Point mutations in a minibinder against a Fusobacterium FeS cluster biogenesis domain-containing protein

The target was an FeS cluster biogenesis domain-containing protein from Fusobacterium.

Target sequence: MKGEHDKMNIVLDEKVEKYMQQKHLSALIIEMTPVGCSCVGIHNHAEPDYLETDKIAEYEKKESYELYVWKEEIKVFIEKDLLPCNEISILGTYNPFNKRVYMHCEIK

Starting sequence of the 68-residue minibinder: SIVDLFKEYLERRNVPPEEARDLVEYLRAVLKGLSPKKKRELRREIRDGIKGGISVNRMFEIMATAAN

All structures and effects on binding were predicted by computer, and none was measured.

Round 1 put valine in place of Glu19, in the second helix of the binder. The parent, here the starting design, could not be placed reliably on the target, so its residues had no assignable contacts. The mutation was expected to hurt binding and was dropped. The variant's placement was also uncertain, and a cost from losing the negative charge could only be conjectured.

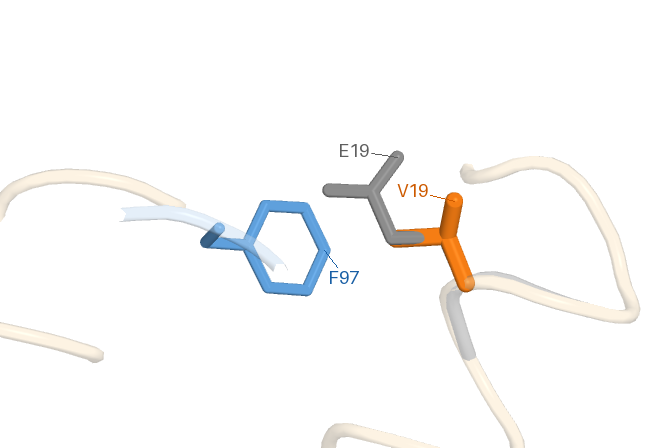
Valine (orange) in place of binder Glu19 (gray), with target Phe97 (blue) and the parent laid onto the variant's pose. Dashes in these pictures mark polar contacts in a single prediction; a bond that most other predictions lack is treated as absent in the text.

Round 2 tested histidine in place of Tyr26, farther along the same helix and likewise without known partners. This too was expected to hurt. No dependable complex emerged, although the smaller, more polar ring may have offered less surface for packing.

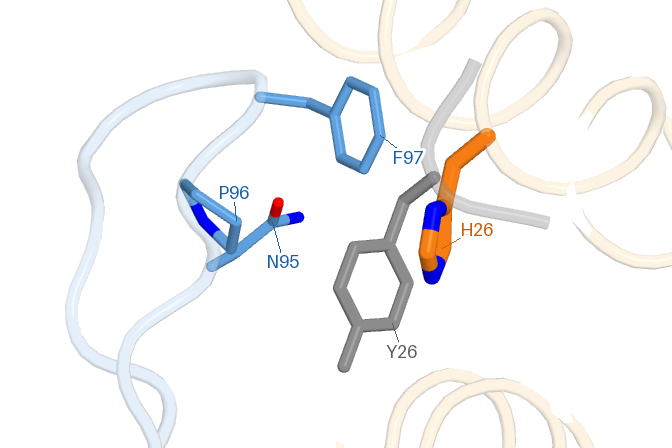
Histidine in place of binder Tyr26, with target Asn95, Pro96 and Phe97.

In round 3, the binder received phenylalanine in place of Leu23, between those two positions on helix 2. The change was expected to hurt, and leucine stayed. The binding mode remained unresolved; possibly a rigid ring fitted less well than a branched aliphatic chain.

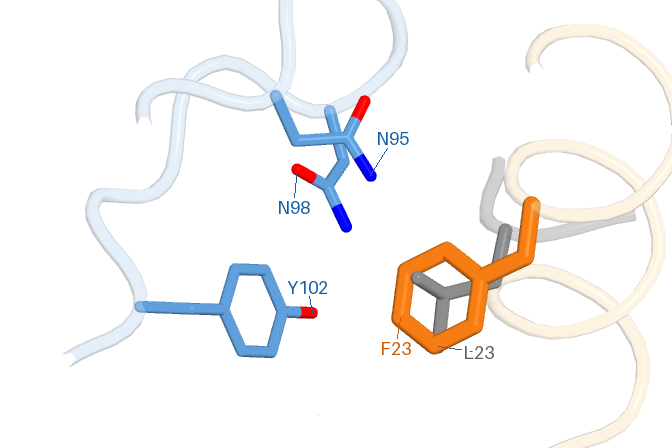
Phenylalanine in place of binder Leu23, with target Asn95, Asn98 and Tyr102.

Round 4 moved to the binder's loop between helices 3 and 4, with histidine in place of Ser55, whose contacts were undefined. Histidine was expected to hurt. A small hydroxyl side chain had given way to a bulkier ring, but there was no trustworthy structure to show whether crowding followed.

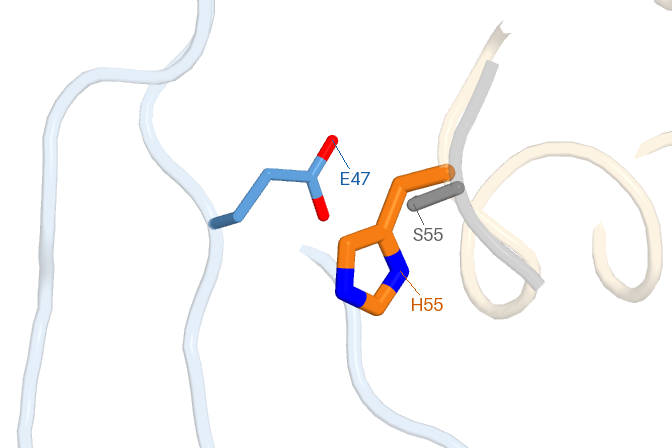
Histidine in place of binder Ser55, with target Glu47.

Round 5 returned to helix 2, with glutamine in place of Glu19. The mutation was expected to hurt, and the variant again lacked a settled position on the target. Since glutamine keeps nearly the shape of glutamate, this result and that for valine suggested that the charge mattered.

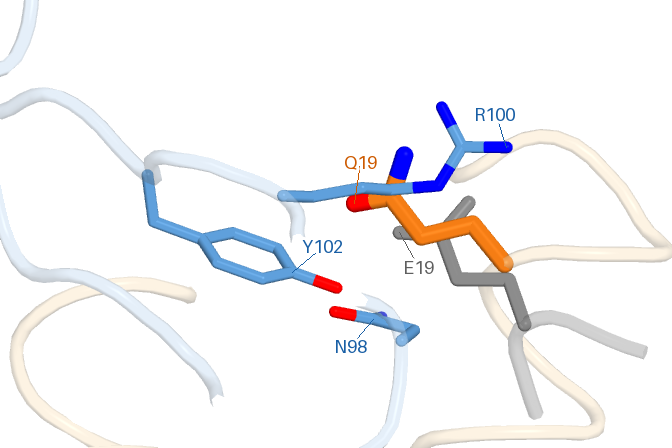
Glutamine in place of binder Glu19, with target Asn98, Arg100 and Tyr102.

Round 6 introduced tyrosine in place of Asn57, a residue early in the binder's fourth helix with no established partners. Expected to hurt, the mutation was set aside. The complex was too uncertain to explain why a large phenol ring served less well than a compact amide.

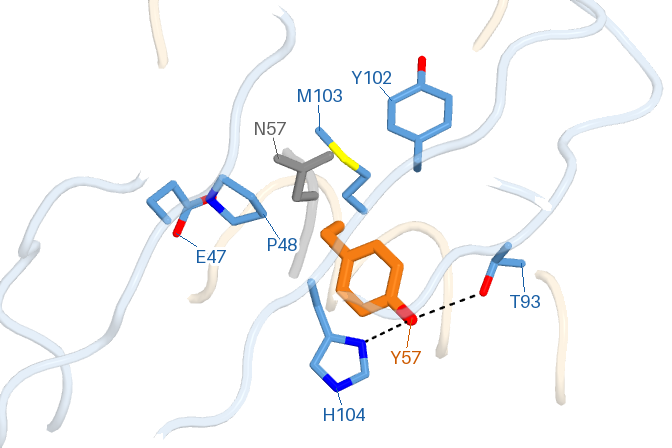
Tyrosine in place of binder Asn57, with target Glu47, Pro48, Thr93, Tyr102, Met103 and His104.

Round 7 put serine in place of Gly52, at the end of the binder's third helix, where the parent's contacts were also unknown. It was expected to make little difference, and glycine was retained. Ser52 lay against target Gly36, and their backbones shared a hydrogen bond. Such a bond needs no side chain, which may be why serine added little.

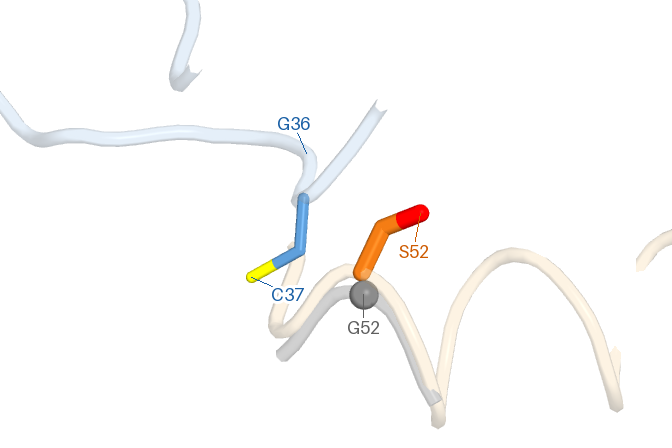
Serine in place of binder Gly52, with target Gly36 and Cys37.

In round 8, helix 2 carried serine in place of Leu23. This substitution was expected to hurt. No contacts could be assigned, but serine removes most of the hydrophobic surface and favors helices less than leucine does, and either could have contributed.

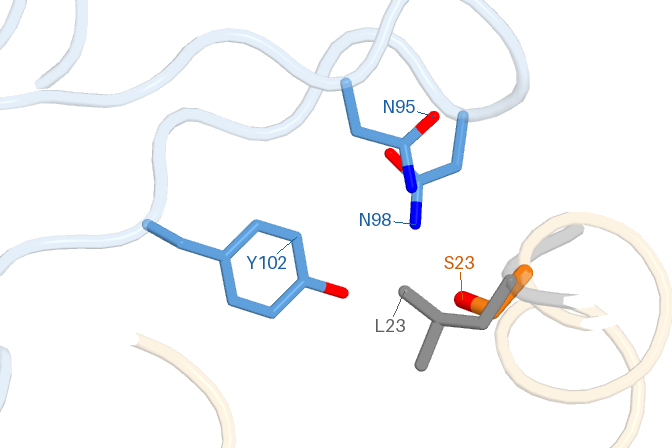
Serine in place of binder Leu23, with target Asn95, Asn98 and Tyr102.

Round 9 tried tyrosine in place of the same Leu23. Tyrosine was also expected to hurt, and it left the docking ambiguous. With a small polar residue and two aromatics all ranked below leucine, the position appeared to prefer a medium-sized aliphatic side chain.

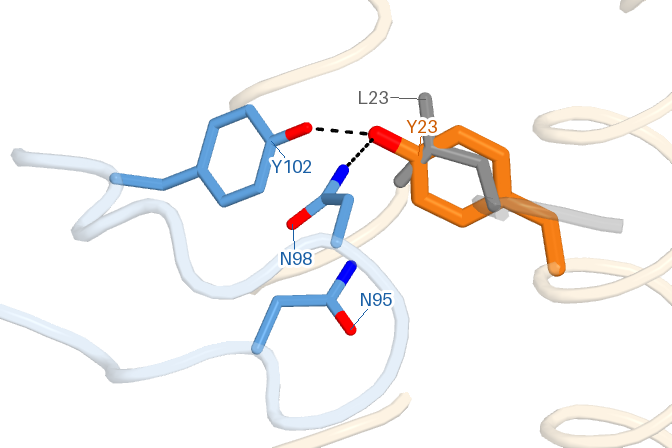
Tyrosine in place of binder Leu23, with target Asn95, Asn98 and Tyr102.

Round 10 tested asparagine in place of Gly52 on helix 3. The mutation was expected neither to help nor to hurt appreciably, so the parent stood. Asn52 only grazed target Val35, Gly36, Cys37 and Ser38, perhaps because its short polar side chain could bury little of that stretch.

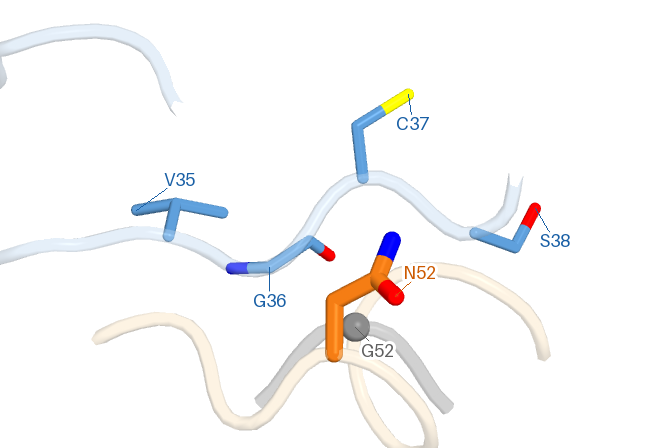
Asparagine in place of binder Gly52, with target Val35, Gly36, Cys37 and Ser38.

Round 11 put serine in place of Tyr26 on helix 2, still in the starting design. It was expected to hurt and gave no reliable complex. Neither a hydroxyl alone nor the smaller ring of histidine had matched tyrosine, which pointed to a need for its large aromatic surface.

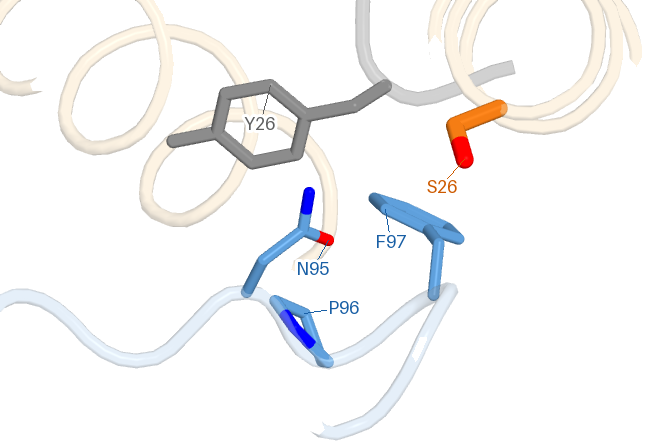
Serine in place of binder Tyr26, with target Asn95, Pro96 and Phe97.

Round 12 introduced phenylalanine in place of Glu61, a helix 4 residue with undetermined contacts. The mutation was expected to help greatly, and the variant became the parent. The binder now took up a well-defined position, with Phe61 resting against target His104. A phenyl ring can meet an imidazole face to face or edge on, and it costs much less to remove from water than a carboxylate, which plausibly accounted for the gain.

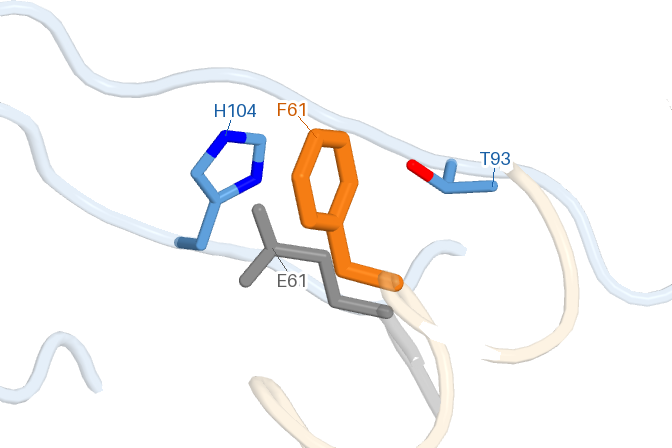
Phenylalanine in place of binder Glu61, with target Thr93 and His104.

Round 13 tested glutamate in place of Asp22 on helix 2, which in the new parent lay against target Phe97 and Asn98. The change was expected to hurt and was not kept. Glu22 preserved both contacts and added a hydrogen bond to Asn98, so the contacts did not explain the result. The longer side chain may have been costlier to hold in position.

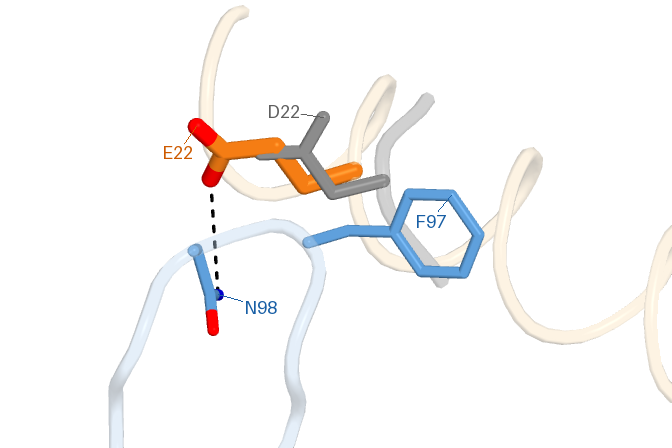
Glutamate in place of binder Asp22, with target Phe97 and Asn98.

Round 14 put tyrosine in place of Glu19, which in this parent reached from helix 2 to form a salt bridge with target Arg100 and a hydrogen bond with target Tyr102. The mutation was expected to hurt severely and was discarded. The binder could no longer be placed with confidence. Tyrosine, like valine and glutamine before it, has no charge to pair with arginine, so a need for the carboxylate fitted all three results.

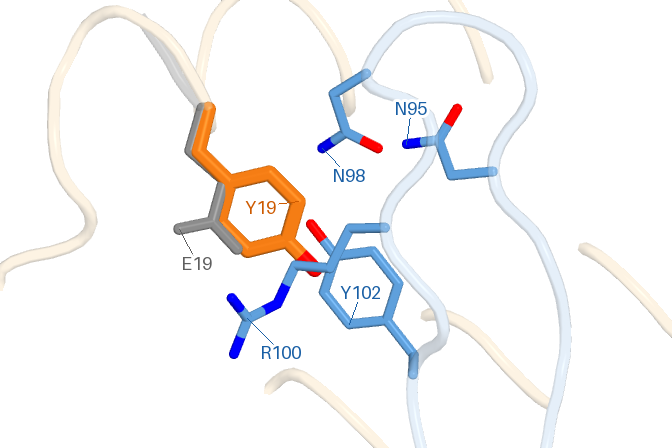
Tyrosine in place of binder Glu19, with the variant laid onto the parent's pose beside target Asn95, Asn98, Arg100 and Tyr102.

In round 15, helix 3 received phenylalanine in place of Gly52, whose backbone was hydrogen-bonded to that of target Gly36. This was expected to help by a wide margin and was carried forward alongside Phe61. The backbone bond gave way to packing across target Gly36, Cys37 and Ser38. Elsewhere, binder Tyr26 gained contact with target Asn95, and binder Asp48 formed a hydrogen bond to target Ser38. The small residues of this stretch probably left room for a broad ring to cover surface that serine and asparagine could not, although those two had been tested in a different parent.

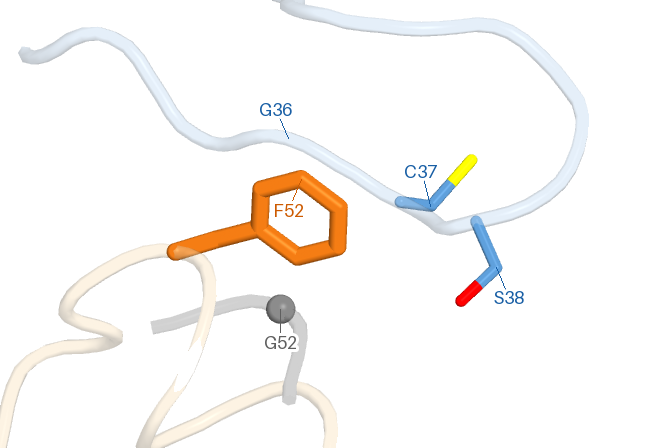
Phenylalanine in place of binder Gly52, with target Gly36, Cys37 and Ser38.

Round 16 introduced tryptophan in place of Ile54, a binder loop residue that only brushed target Val35. Tryptophan was expected to help, and this variant became the parent. Trp54 made a hydrogen bond to the backbone of target Gly36. The indole offers both an NH donor and a wide aromatic face, neither of which isoleucine has, and either might have been responsible.

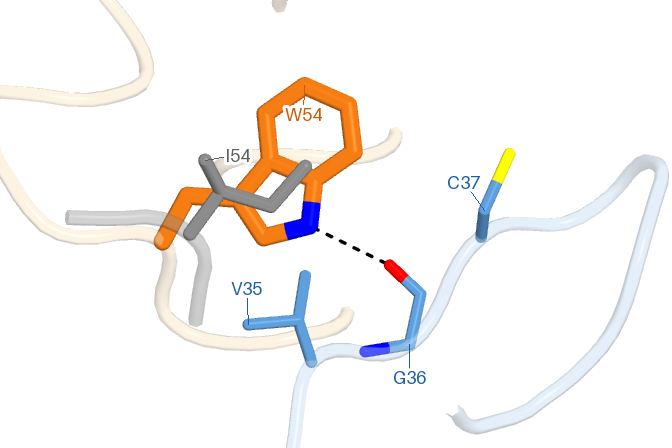
Tryptophan in place of binder Ile54, with target Val35, Gly36 and Cys37.

Round 17 tried tyrosine in place of Trp54, the loop residue now bonded to target Gly36. The exchange was expected to leave binding about the same, and tryptophan was retained. Tyr54 made no persistent contact with the target. In addition, target Ser38 lost its packing against binder Phe52 and its side-chain and backbone hydrogen bonds with binder Asp48. The contacts thus did not account for the outcome, which suggested that the bond to Gly36 was dispensable and that aromatic character might matter more.

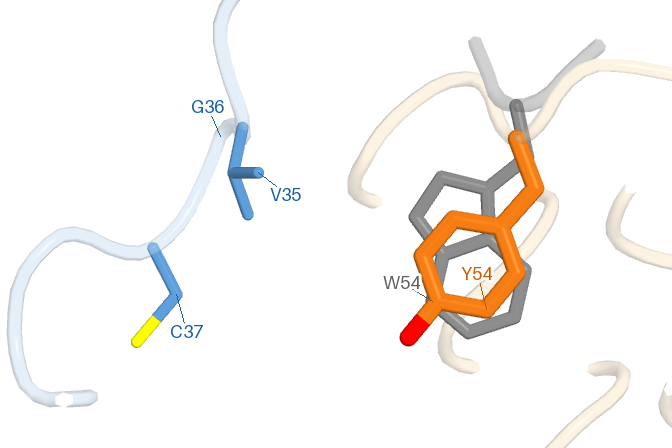
Tyrosine in place of binder Trp54, with target Val35, Gly36 and Cys37.

Round 18 put methionine in place of Phe61, the helix 4 residue lying against target His104. Methionine was expected to hurt markedly, and the parent was kept. Met61 still touched His104, while binder Asp48 lost its hydrogen bond to the backbone of target Ser38. That bond had also disappeared in round 17 without evident cost, so the likelier reason was that a flexible hydrophobic chain could not reproduce the packing of a flat ring.

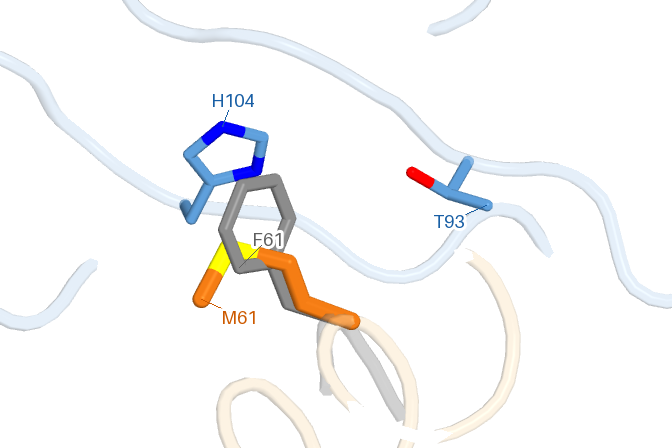
Methionine in place of binder Phe61, with target Thr93 and His104.

The best design was the variant from round 16, which differed from the start by Phe52, Trp54 and Phe61. Together these mutations were expected to help greatly, and the interface was predicted with confidence.

Final sequence: SIVDLFKEYLERRNVPPEEARDLVEYLRAVLKGLSPKKKRELRREIRDGIKFGWSVNRMFFIMATAAN

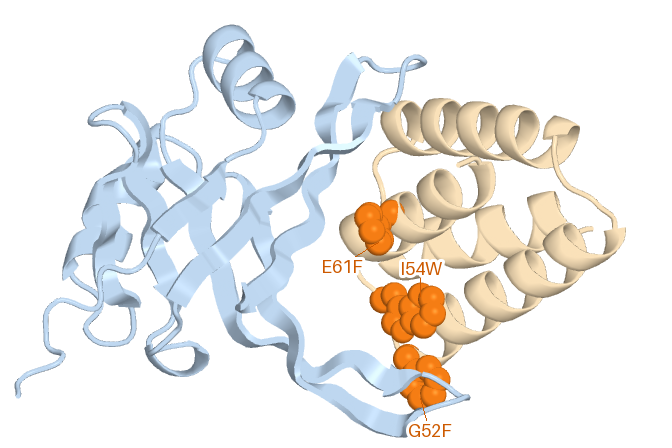
The whole final complex, with the target in pale blue, the binder in pale orange and the side chains that differ from the start as orange spheres.

Overall, the predictions favored aromatic side chains on the binder at two patches of the target. One was His104, met by phenylalanine at position 61. The other was the stretch from Gly36 to Ser38, covered by phenylalanine at position 52, with a smaller benefit from tryptophan at position 54, where tyrosine did about as well. On binder helix 2, they favored an acidic Glu19 opposite target Arg100 and Tyr102, a short Asp22 against target Phe97 and Asn98, an aliphatic Leu23 on target Tyr102, and an aromatic Tyr26 over target Asn95, Pro96 and Phe97. Compact polar residues were preferred at binder Ser55 and Asn57, both hydrogen-bonded to target Glu47 in the final model, with Asn57 also bonding to the backbone of target Pro48 and Met103.

Other binder residues took part in the modelled interface but were never varied, so their preferences remained untested. Phe60 packed against target Thr93, Tyr94, Asn95 and Tyr102, Val56 against Tyr102, Glu25 and Ala29 against Phe97, and Arg58 against Val35, while Asp48 bonded to Ser38. The binder changes that the predictions disfavored were removing the charge at position 19, lengthening the acid at 22, using an aromatic or small polar residue at 23, shrinking the side chain at 26, adding a ring at 55 or 57, and giving up the ring at 61, even for hydrophobic methionine.